Computed effects of mutations in a three-to-four-helix minibinder against a Bet v I-type protein from Populus

The target was a Bet v I/Major latex protein domain-containing protein from Populus, and the sequence used may be one domain of it. Proteins of this family typically fold around a large internal cavity that can hold greasy small molecules.

Target sequence: MAKEKHVETKIRDGSKDKFYHFFKCTVYLLTDICPNIVKSIKLIDGTTSWVASPGSHNVIEFKSRCVRGAIIEVKDTVTDVLDSSRTIIYKIDEYRKEDGGIGDITGVKLEVTDDDYARWIVSYNNTNPDEYLDLLKSVNEAVDNYINTHK

The site considered here combined helical residues (S15, D17, K18, H21, F22, K24, C25, T26, Y28, L29, I147 and N148), strand residues (I41, K42 and L43) and loop residues (R12, D13, G14, T47, T48, S49, W50 and V51). It therefore offered aromatic surface at F22, Y28 and W50, small polar groups at T48 and S49, and positive charge at K18, K24 and K42.

The binder was a 91-residue helical minibinder. Its starting design could not be placed on the target with any certainty, so its contacts were unknown.

Starting design: MNAYIERMEAAEAGMSPEERAQHRAALMQQYGIEDMSEADYEEYLQFKREHFRRAAAAASEQGAQMTLEEYEELESELFLFFLASKQQENQ

Modelled complex:
Amino acid sequence: MAKEKHVETKIRDGSKDKFYHFFKCTVYLLTDICPNIVKSIKLIDGTTSWVASPGSHNVIEFKSRCVRGAIIEVKDTVTDVLDSSRTIIYKIDEYRKEDGGIGDITGVKLEVTDDDYARWIVSYNNTNPDEYLDLLKSVNEAVDNYINTHK
Amino acid sequence: MNAYIERMEAAEAGMSPEERAQHRAALMQQYGIEDMSEADYEEYLQFKREHFRRAAAAASEQGAQMTLEEYEELESELFLFFLASKQQENQ
């Protein structure tokens, strides 16, 4: 039976809509905002729009914090975009650690709450999700800083 | 290769003051906005241009070119993003 674990970040008050729209339509900025965390993000498998919609396919390469120089490659498919609750749901098609092979992280969900929390909820079976969650929490902090440094 | 962006920039540069006012009014009506200053409108246009250039560059790095429909989708979401930023500034 699949397990869930989450991280969340309290983002700057009033940032919930900006934070959500960043992930919905401007994720190509991640390599500029946090190059020490995100090495690359690409649209794959026929996806040509950066605006997330059901069926959007992405591959993200994260820089591992556990093994210097190693890459964590995450291929995902957006399954749902729920604007009313600032929620994006992804199926994880492949979670691959360069040094450890393919893991069984199966899903991730972004929720940006009414009280300005950015929450990532990871679904997994046997693979420890903690490194992925730590990377996502660091991305939260970088994005929150980015969207709020332009007064 | 970035023909969409070039055409958009040329069209925006070529708009008369009346055409700009009409476009601003259309945006306000479409999104239910009661006030958007001329300055905010021009700032939005610049915000959109910058993001279109960045999005197109990101696509080009992976050997892809954005379609008209993709630019139109992005434009709608960028306007909502811009509005969220302006609302936060006023708090």
């Amino acid at each position: 039976m699949a397990k869930e674990k989450h991280v969340e970040t309290k983002i700057r008050d009033g940032s919930k809509d900006k934070f959500y729209h960043f992930f919905k339509c401007t994720v190509y900025l991640l390599t500029d905002i946090c190059p020490n965390i995100v090495k690359s993000i690409k649209l794959i498998d026929g996806t040509t729009s950066w605006v997330a919609s059901p069926g959007s396919h992405n591959v993200i390469e994260f820089k591992s914090r556990c093994v210097r120089g190693a890459i964590i490659e995450v291929k995902d498919t957006v399954t749902d975009v729920l604007d009313s609750s600032r929620t994006i749901i992804y199926k994880i098609d492949e979670y691959r650690k360069e040094d450890g092979g393919i893991g069984d992280i199966t899903g991730v969900k972004l929720e940006v709450t009414d009280d300005d929390y950015a929450r990532w909820i990871v679904s997994y079976n046997n693979t420890n999700p903690d490194e992925y969650l730590d990377l996502l929490k660091s991305v939260n902090e970088a994005v929150d800083n980015y969207i709020n440094t332009h007064k | 290769m970035n023909a969409y962006i070039e055409r958009m920039e040329a069209a925006e540069a070529g708009m008369s003051p009346e055409e700009r006012a009409q476009h601003r009014a259309a945006l306000m009506q479409q999104y239910g906005i009661e006030d958007m200053s001329e300055a905010d409108y021009e700032e939005y246009l610049q915000f959109k241009r910058e993001h279109f250039r960045r999005a197109a560059a990101a696509a080009s790095e992976q050997g892809a070119q954005m379609t008209l429909e993709e630019y139109e989708e992005l434009e709608s979401e960028l306007f909502l993003f811009f509005l969220a930023s302006k609302q936060q500034e006023n708090q």

All structures were modelled, and every effect was inferred by comparing the scores that a structure prediction model gave to the interfaces; nothing was measured. Each mutant was built on the current lead, which at the outset was the starting design.

(1) The mutations E70Q and E73Y both fell in helix 4 of the binder. E70Q exchanged an acid for a neutral amide of similar size, and E73Y exchanged an acid for a bulky aromatic ring. What E70 and E73 touched in the current lead was not known. The double mutant was expected to be a weaker binder, and the lead was kept. Its own placement was equally uncertain, so no contact explained the drop, and the two mutations could not be told apart.

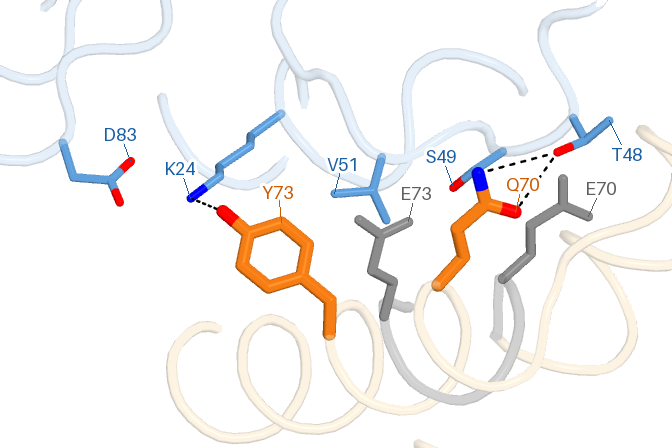
Close-up of E70Q and E73Y, with the old side chains in gray, the new ones in orange and target residues K24, T48, S49, V51 and D83 in blue. In every panel, a dashed line is a polar contact in that particular model; only those that persist from model to model count as bonds in the text.

(2) A55F and Q62E were both in helix 3. A55F put a large aromatic ring where there had been a single methyl group, while Q62E turned a neutral amide into an acid of nearly the same size. The contacts of A55 and Q62 were still undetermined. By the score this mutant was inferior to the current lead, which stayed in place. Again the model gave no reliable position for the binder. Added bulk and added charge were changed together, so either could have been at fault.

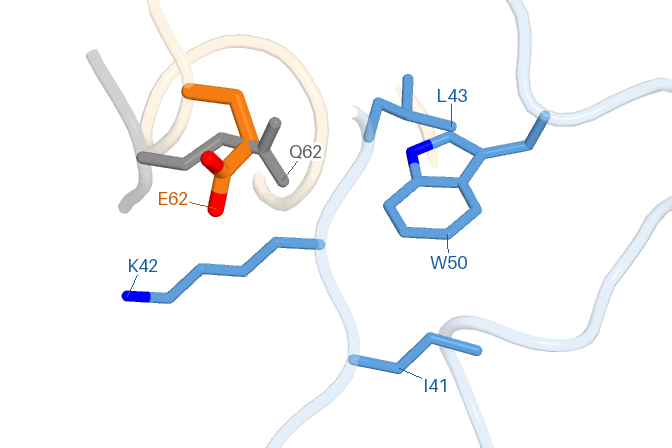
Close-up of Q62E, with target residues I41, K42, L43 and W50.

(3) L78K and A84S took two helix 4 positions in a polar direction. L78K replaced a greasy side chain with a long, positively charged one, and A84S added only a hydroxyl. Neither L78 nor A84 had an assigned partner on the target. Predicted affinity decreased, and neither mutation was carried forward. No dependable contacts appeared in the mutant. The change at L78 was chemically much the larger, but that alone does not show that it caused the loss.

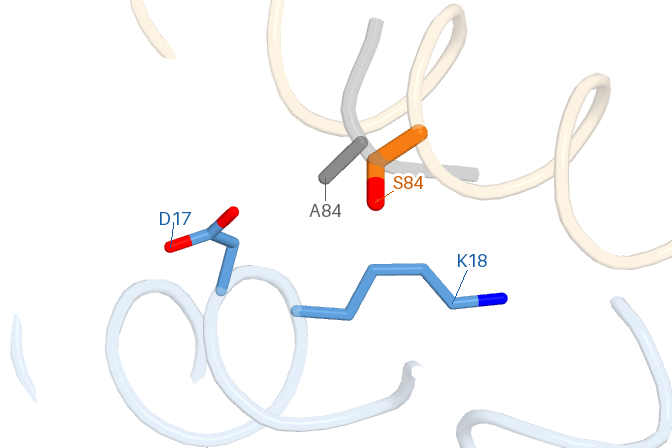
Close-up of A84S, with target residues D17 and K18.

(4) E77L and L78H changed adjacent residues of helix 4. The first removed a negative charge and left a greasy side chain; the second replaced a greasy side chain with a polar, aromatic histidine. The lead's contacts at E77 and L78 remained unknown. This mutant, too, was predicted to bind less well than the lead, which was retained. The mutant could not be positioned with confidence either. A polar residue at 78 had now accompanied two losses, which hints that leucine is preferred there, although each time a second mutation was present.

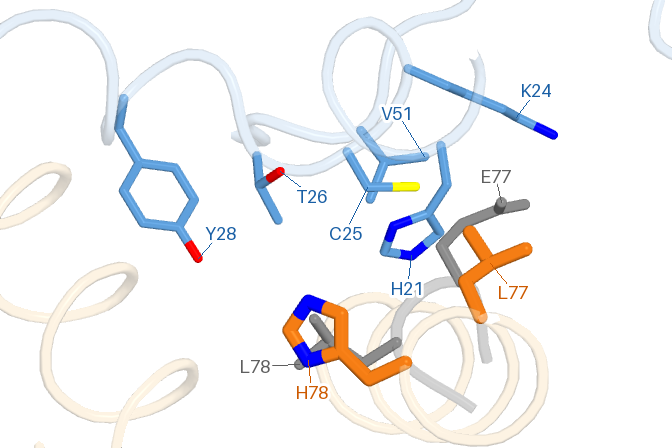
Close-up of E77L and L78H, with target residues H21, K24, C25, T26, Y28 and V51.

(5) E89D was a single mutation near the end of helix 4. Aspartate keeps the negative charge of glutamate but is one carbon shorter. No target partner could be named for E89. The mutant was expected to be a weaker binder, and E89 stayed. Its contacts were as uncertain as before. Because the charge was unchanged, loss of charge cannot be the reason; the shorter reach may matter, but nothing in the model confirmed it.

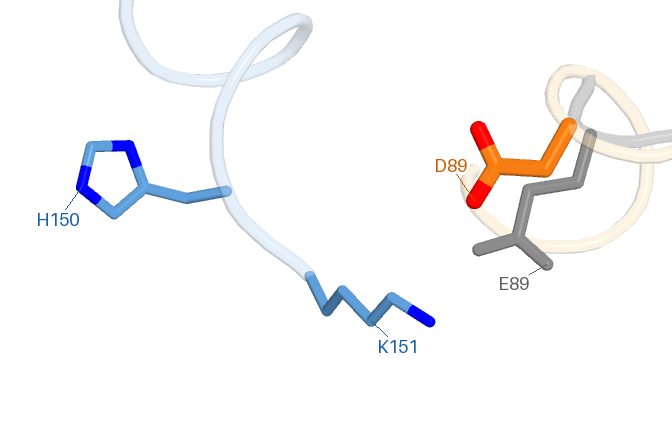
Close-up of E89D, with target residues H150 and K151.

(6) A58V, in helix 3, enlarged a small nonpolar residue. F81H, in helix 4, replaced a large greasy ring with a smaller, more polar one. Interactions of A58 and F81 with the target had not been resolved. The score placed the double mutant below the current lead, so both original residues were kept. No trustworthy interface emerged. Loss of greasy surface at 81 is a plausible cause, but the extra bulk at 58 was not tested separately.

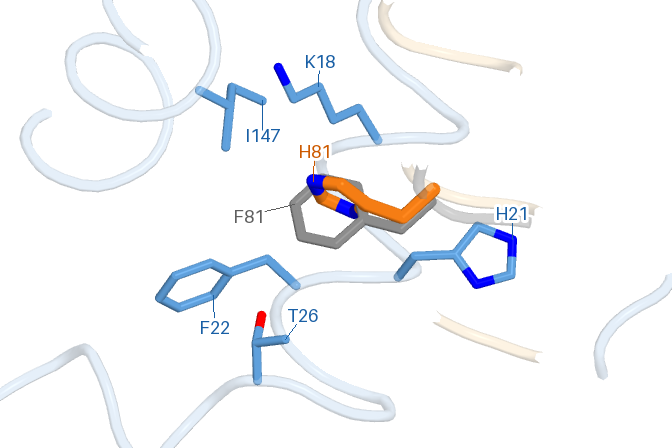
Close-up of F81H, with target residues K18, H21, F22, T26 and I147.

(7) R54K was in helix 3, and A64V was in the loop between helices 3 and 4. R54K kept a positive charge on a different side chain, while A64V modestly enlarged a nonpolar one. Neither R54 nor A64 had a known contact. The mutant was far superior by the score and became the current lead, so both mutations were carried forward. The modelled interface was now well defined: K54 lay against the target's Y28 and L29, and V64 rested on T48. Valine's larger nonpolar surface may have helped at the loop, but the pair was never separated, so the large gain belongs to both together.

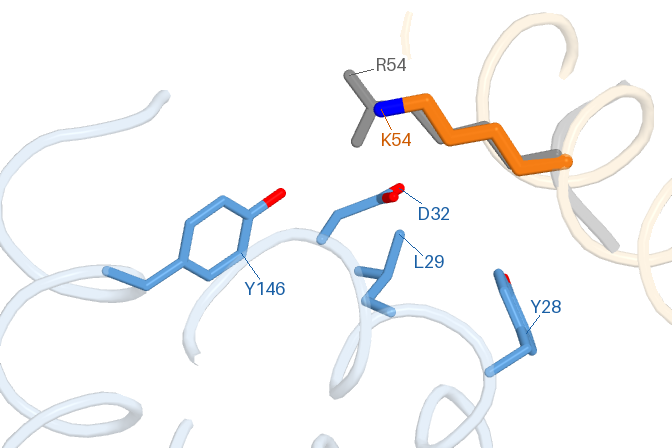
Close-up of R54K, with target residues Y28, L29, D32 and Y146.

(8) F47Y, in helix 3, added one hydroxyl to an aromatic ring. In the current lead, F47 touched the target's K151. Predicted affinity fell sharply, and F47 was retained. The defined interface disappeared, leaving no reliable contact for Y47. The added polarity may have been unwelcome where phenylalanine had sat, yet a lone contact with K151 does not account for so large a loss.

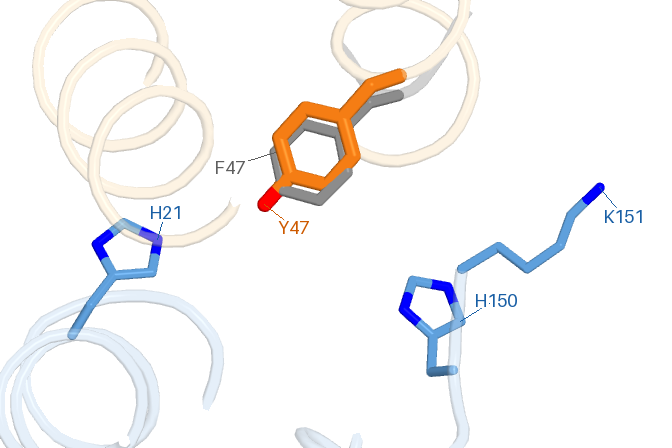
Close-up of F47Y, with target residues H21, H150 and K151.

(9) E70M and L74W lay one turn apart in helix 4. In the lead, E70 hydrogen-bonded to the target's T48 and also touched S49, while L74 sat against V51. E70M removed the charge and the hydrogen-bonding group; L74W introduced a much larger aromatic side chain. The mutant was expected to be a far weaker binder, and neither mutation was kept. Neither new residue had a dependable contact. Methionine could not replace the hydrogen bond to T48, which probably contributed, but tryptophan's size may have contributed as well.

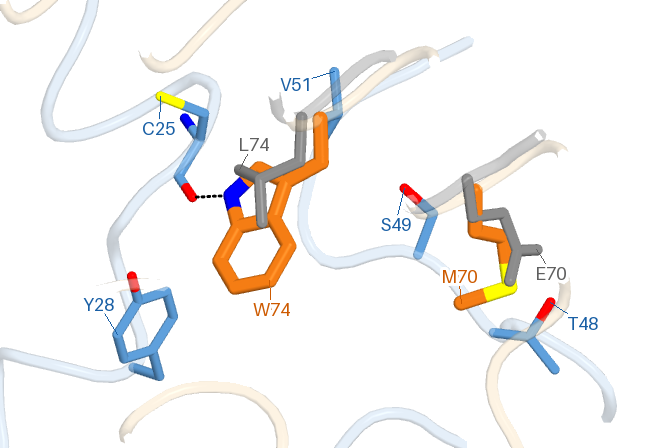
Close-up of L74W and E70M, with target residues C25, Y28, T48, S49 and V51.

(10) L74F changed the same helix 4 position on its own. L74 touched only V51, and phenylalanine offered a flat aromatic ring of intermediate size between leucine and tryptophan. This mutant was superior to the current lead by the score and replaced it. F74 kept V51 and also reached C25 and Y28. Elsewhere, the binder's M66 gained contact with S49, while Q62 lost its contact with L43. The likely reason for the gain is the larger greasy surface, including an aromatic partner in Y28.

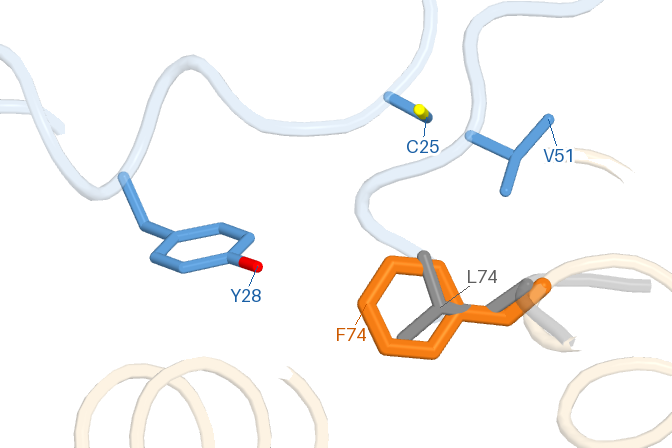
Close-up of L74F, with target residues C25, Y28 and V51.

(11) L68D and E70D were both in helix 4. L68 had no lasting contact with the target, whereas E70 hydrogen-bonded to T48 and touched S49. L68D replaced a greasy side chain with an acid; E70D shortened an existing acid. Predicted affinity increased, and both mutations joined the lead. D70 preserved the hydrogen bond to T48 and the contact with S49, D68 still met nothing on the target, and M66 lost its contact with S49. These contacts do not explain the improvement. They show only that the shorter acid could still serve T48.

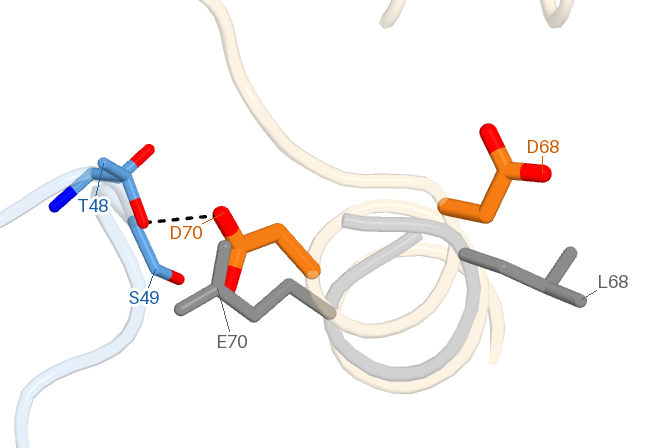
Close-up of E70D and L68D, with target residues T48 and S49.

(12) E73H replaced a negatively charged residue in helix 4 with histidine. E73 rested against the target's V51. The mutant was level with the current lead by the score, and E73 was kept. H73 also rested against V51. Since V51 is uncharged, the acid's charge probably had little to offer in this contact.

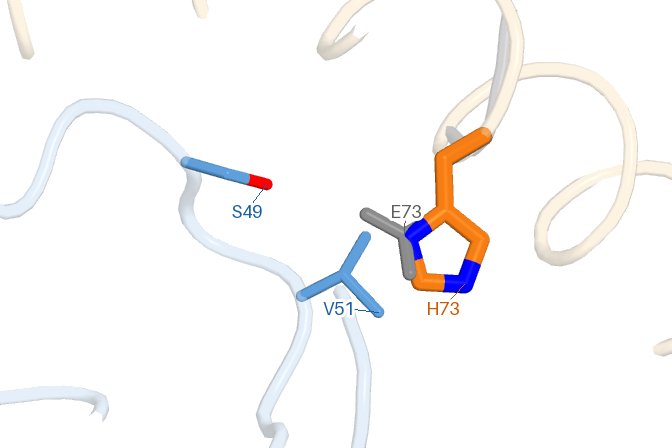
Close-up of E73H, with target residues S49 and V51.

(13) Q65E was in the loop before helix 4, and L80K was within that helix. Q65 made only marginal contact with T48, while L80 lay against H21. The mutations introduced a negative charge at 65 and a positive one at 80. Predicted affinity was essentially unchanged, and the lead stood. E65 remained at the fringe of T48, and K80 still covered H21 but brought its positive charge near the target's K24. That proximity was probably unhelpful, though any cost was too small to show or was offset elsewhere.

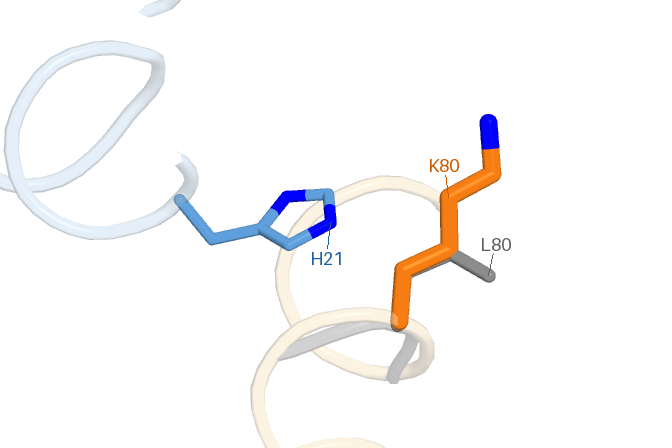
Close-up of L80K, with target residue H21.

(14) E69A trimmed a charged helix 4 side chain to a methyl group. E69 had no lasting contact with the target. The mutant was expected to bind about as well as the lead, which was kept. A69 had no lasting contact either, consistent with a position that takes little direct part in the interface.

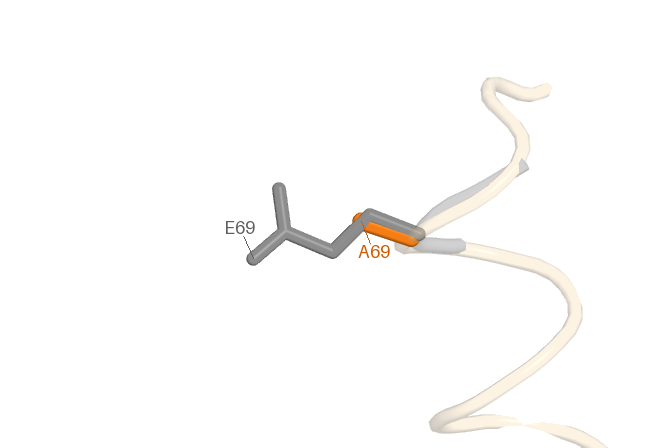
Close-up of E69A, with no target residue close enough to be drawn.

(15) D70E and F74V revisited two helix 4 positions. D70 hydrogen-bonded to T48 and touched S49, while F74 covered C25, Y28 and V51. D70E lengthened the acid, and F74V exchanged an aromatic ring for a small, branched side chain. The mutant was far inferior by the score, and the lead survived. No reliable contacts remained at either position. Glutamate had served at 70 in earlier leads, so loss of the ring at 74 is the likelier cause, though the two mutations were not separated.

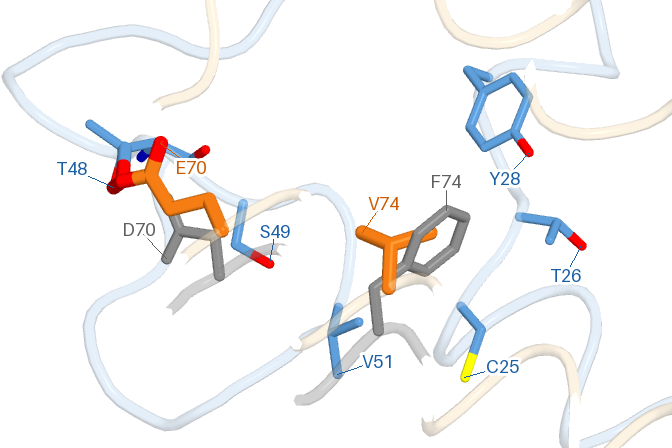
Close-up of D70E and F74V, with target residues C25, T26, Y28, T48, S49 and V51.

The best design overall was the mutant of paragraph 11, which carried R54K, A64V, L74F, L68D and E70D. It was predicted to be a far stronger binder than the starting design.

Final design: MNAYIERMEAAEAGMSPEERAQHRAALMQQYGIEDMSEADYEEYLQFKREHFRKAAAAASEQGVQMTDEDYEEFESELFLFFLASKQQENQ

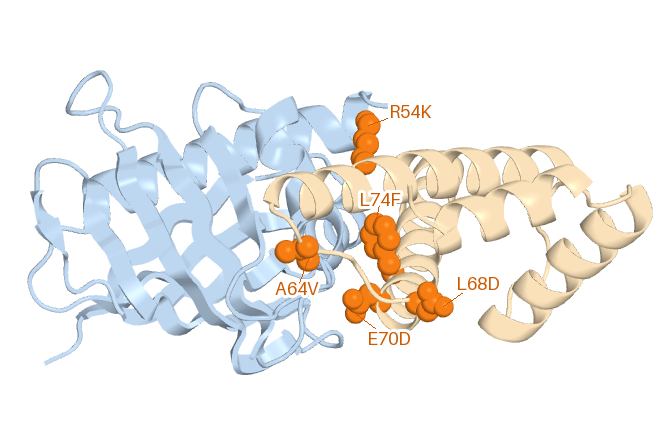
The whole final complex, with the target in pale blue, the binder in pale orange and the side chains that differ from the start as orange spheres.

The predictions favored a binder that covers this target with one face of helix 4, supported by helix 3. Position 74 was the clearest case: phenylalanine outperformed leucine on its own, while tryptophan and valine appeared only in losing pairs. A medium-sized aromatic residue is therefore the best-supported choice against C25, Y28 and V51. Position 81 also held a phenylalanine, set among K18, H21, F22 and T26, and its one replacement, histidine, lost alongside A58V.

Position 70 favored a short or medium acid that can hydrogen-bond to T48. The neutral replacements, glutamine and methionine, appeared only in losing pairs. At 77, glutamate formed a salt bridge with K24, which suits the target's positive charge; leucine there lost, but together with L78H.

In helix 3, A55 and A58 fitted closely against Y28, and A58 also met W50. Larger residues at both positions accompanied losses, so small ones are the cautious choice. K54 touched Y28, H51 hydrogen-bonded to it, and the side chain of Q62 hydrogen-bonded to the backbone of L43. Near the end of helix 4, the side chain of Q88 hydrogen-bonded to S15, K18, N148 and the backbone of D13, although no alternative was tried there.

Positions 69 and 73 tolerated the single changes E69A and E73H, so they offer room for other needs. The main things to avoid were a hydroxyl on F47, shrinking the ring at 74, and giving up the acid at 70; only the first was tested alone.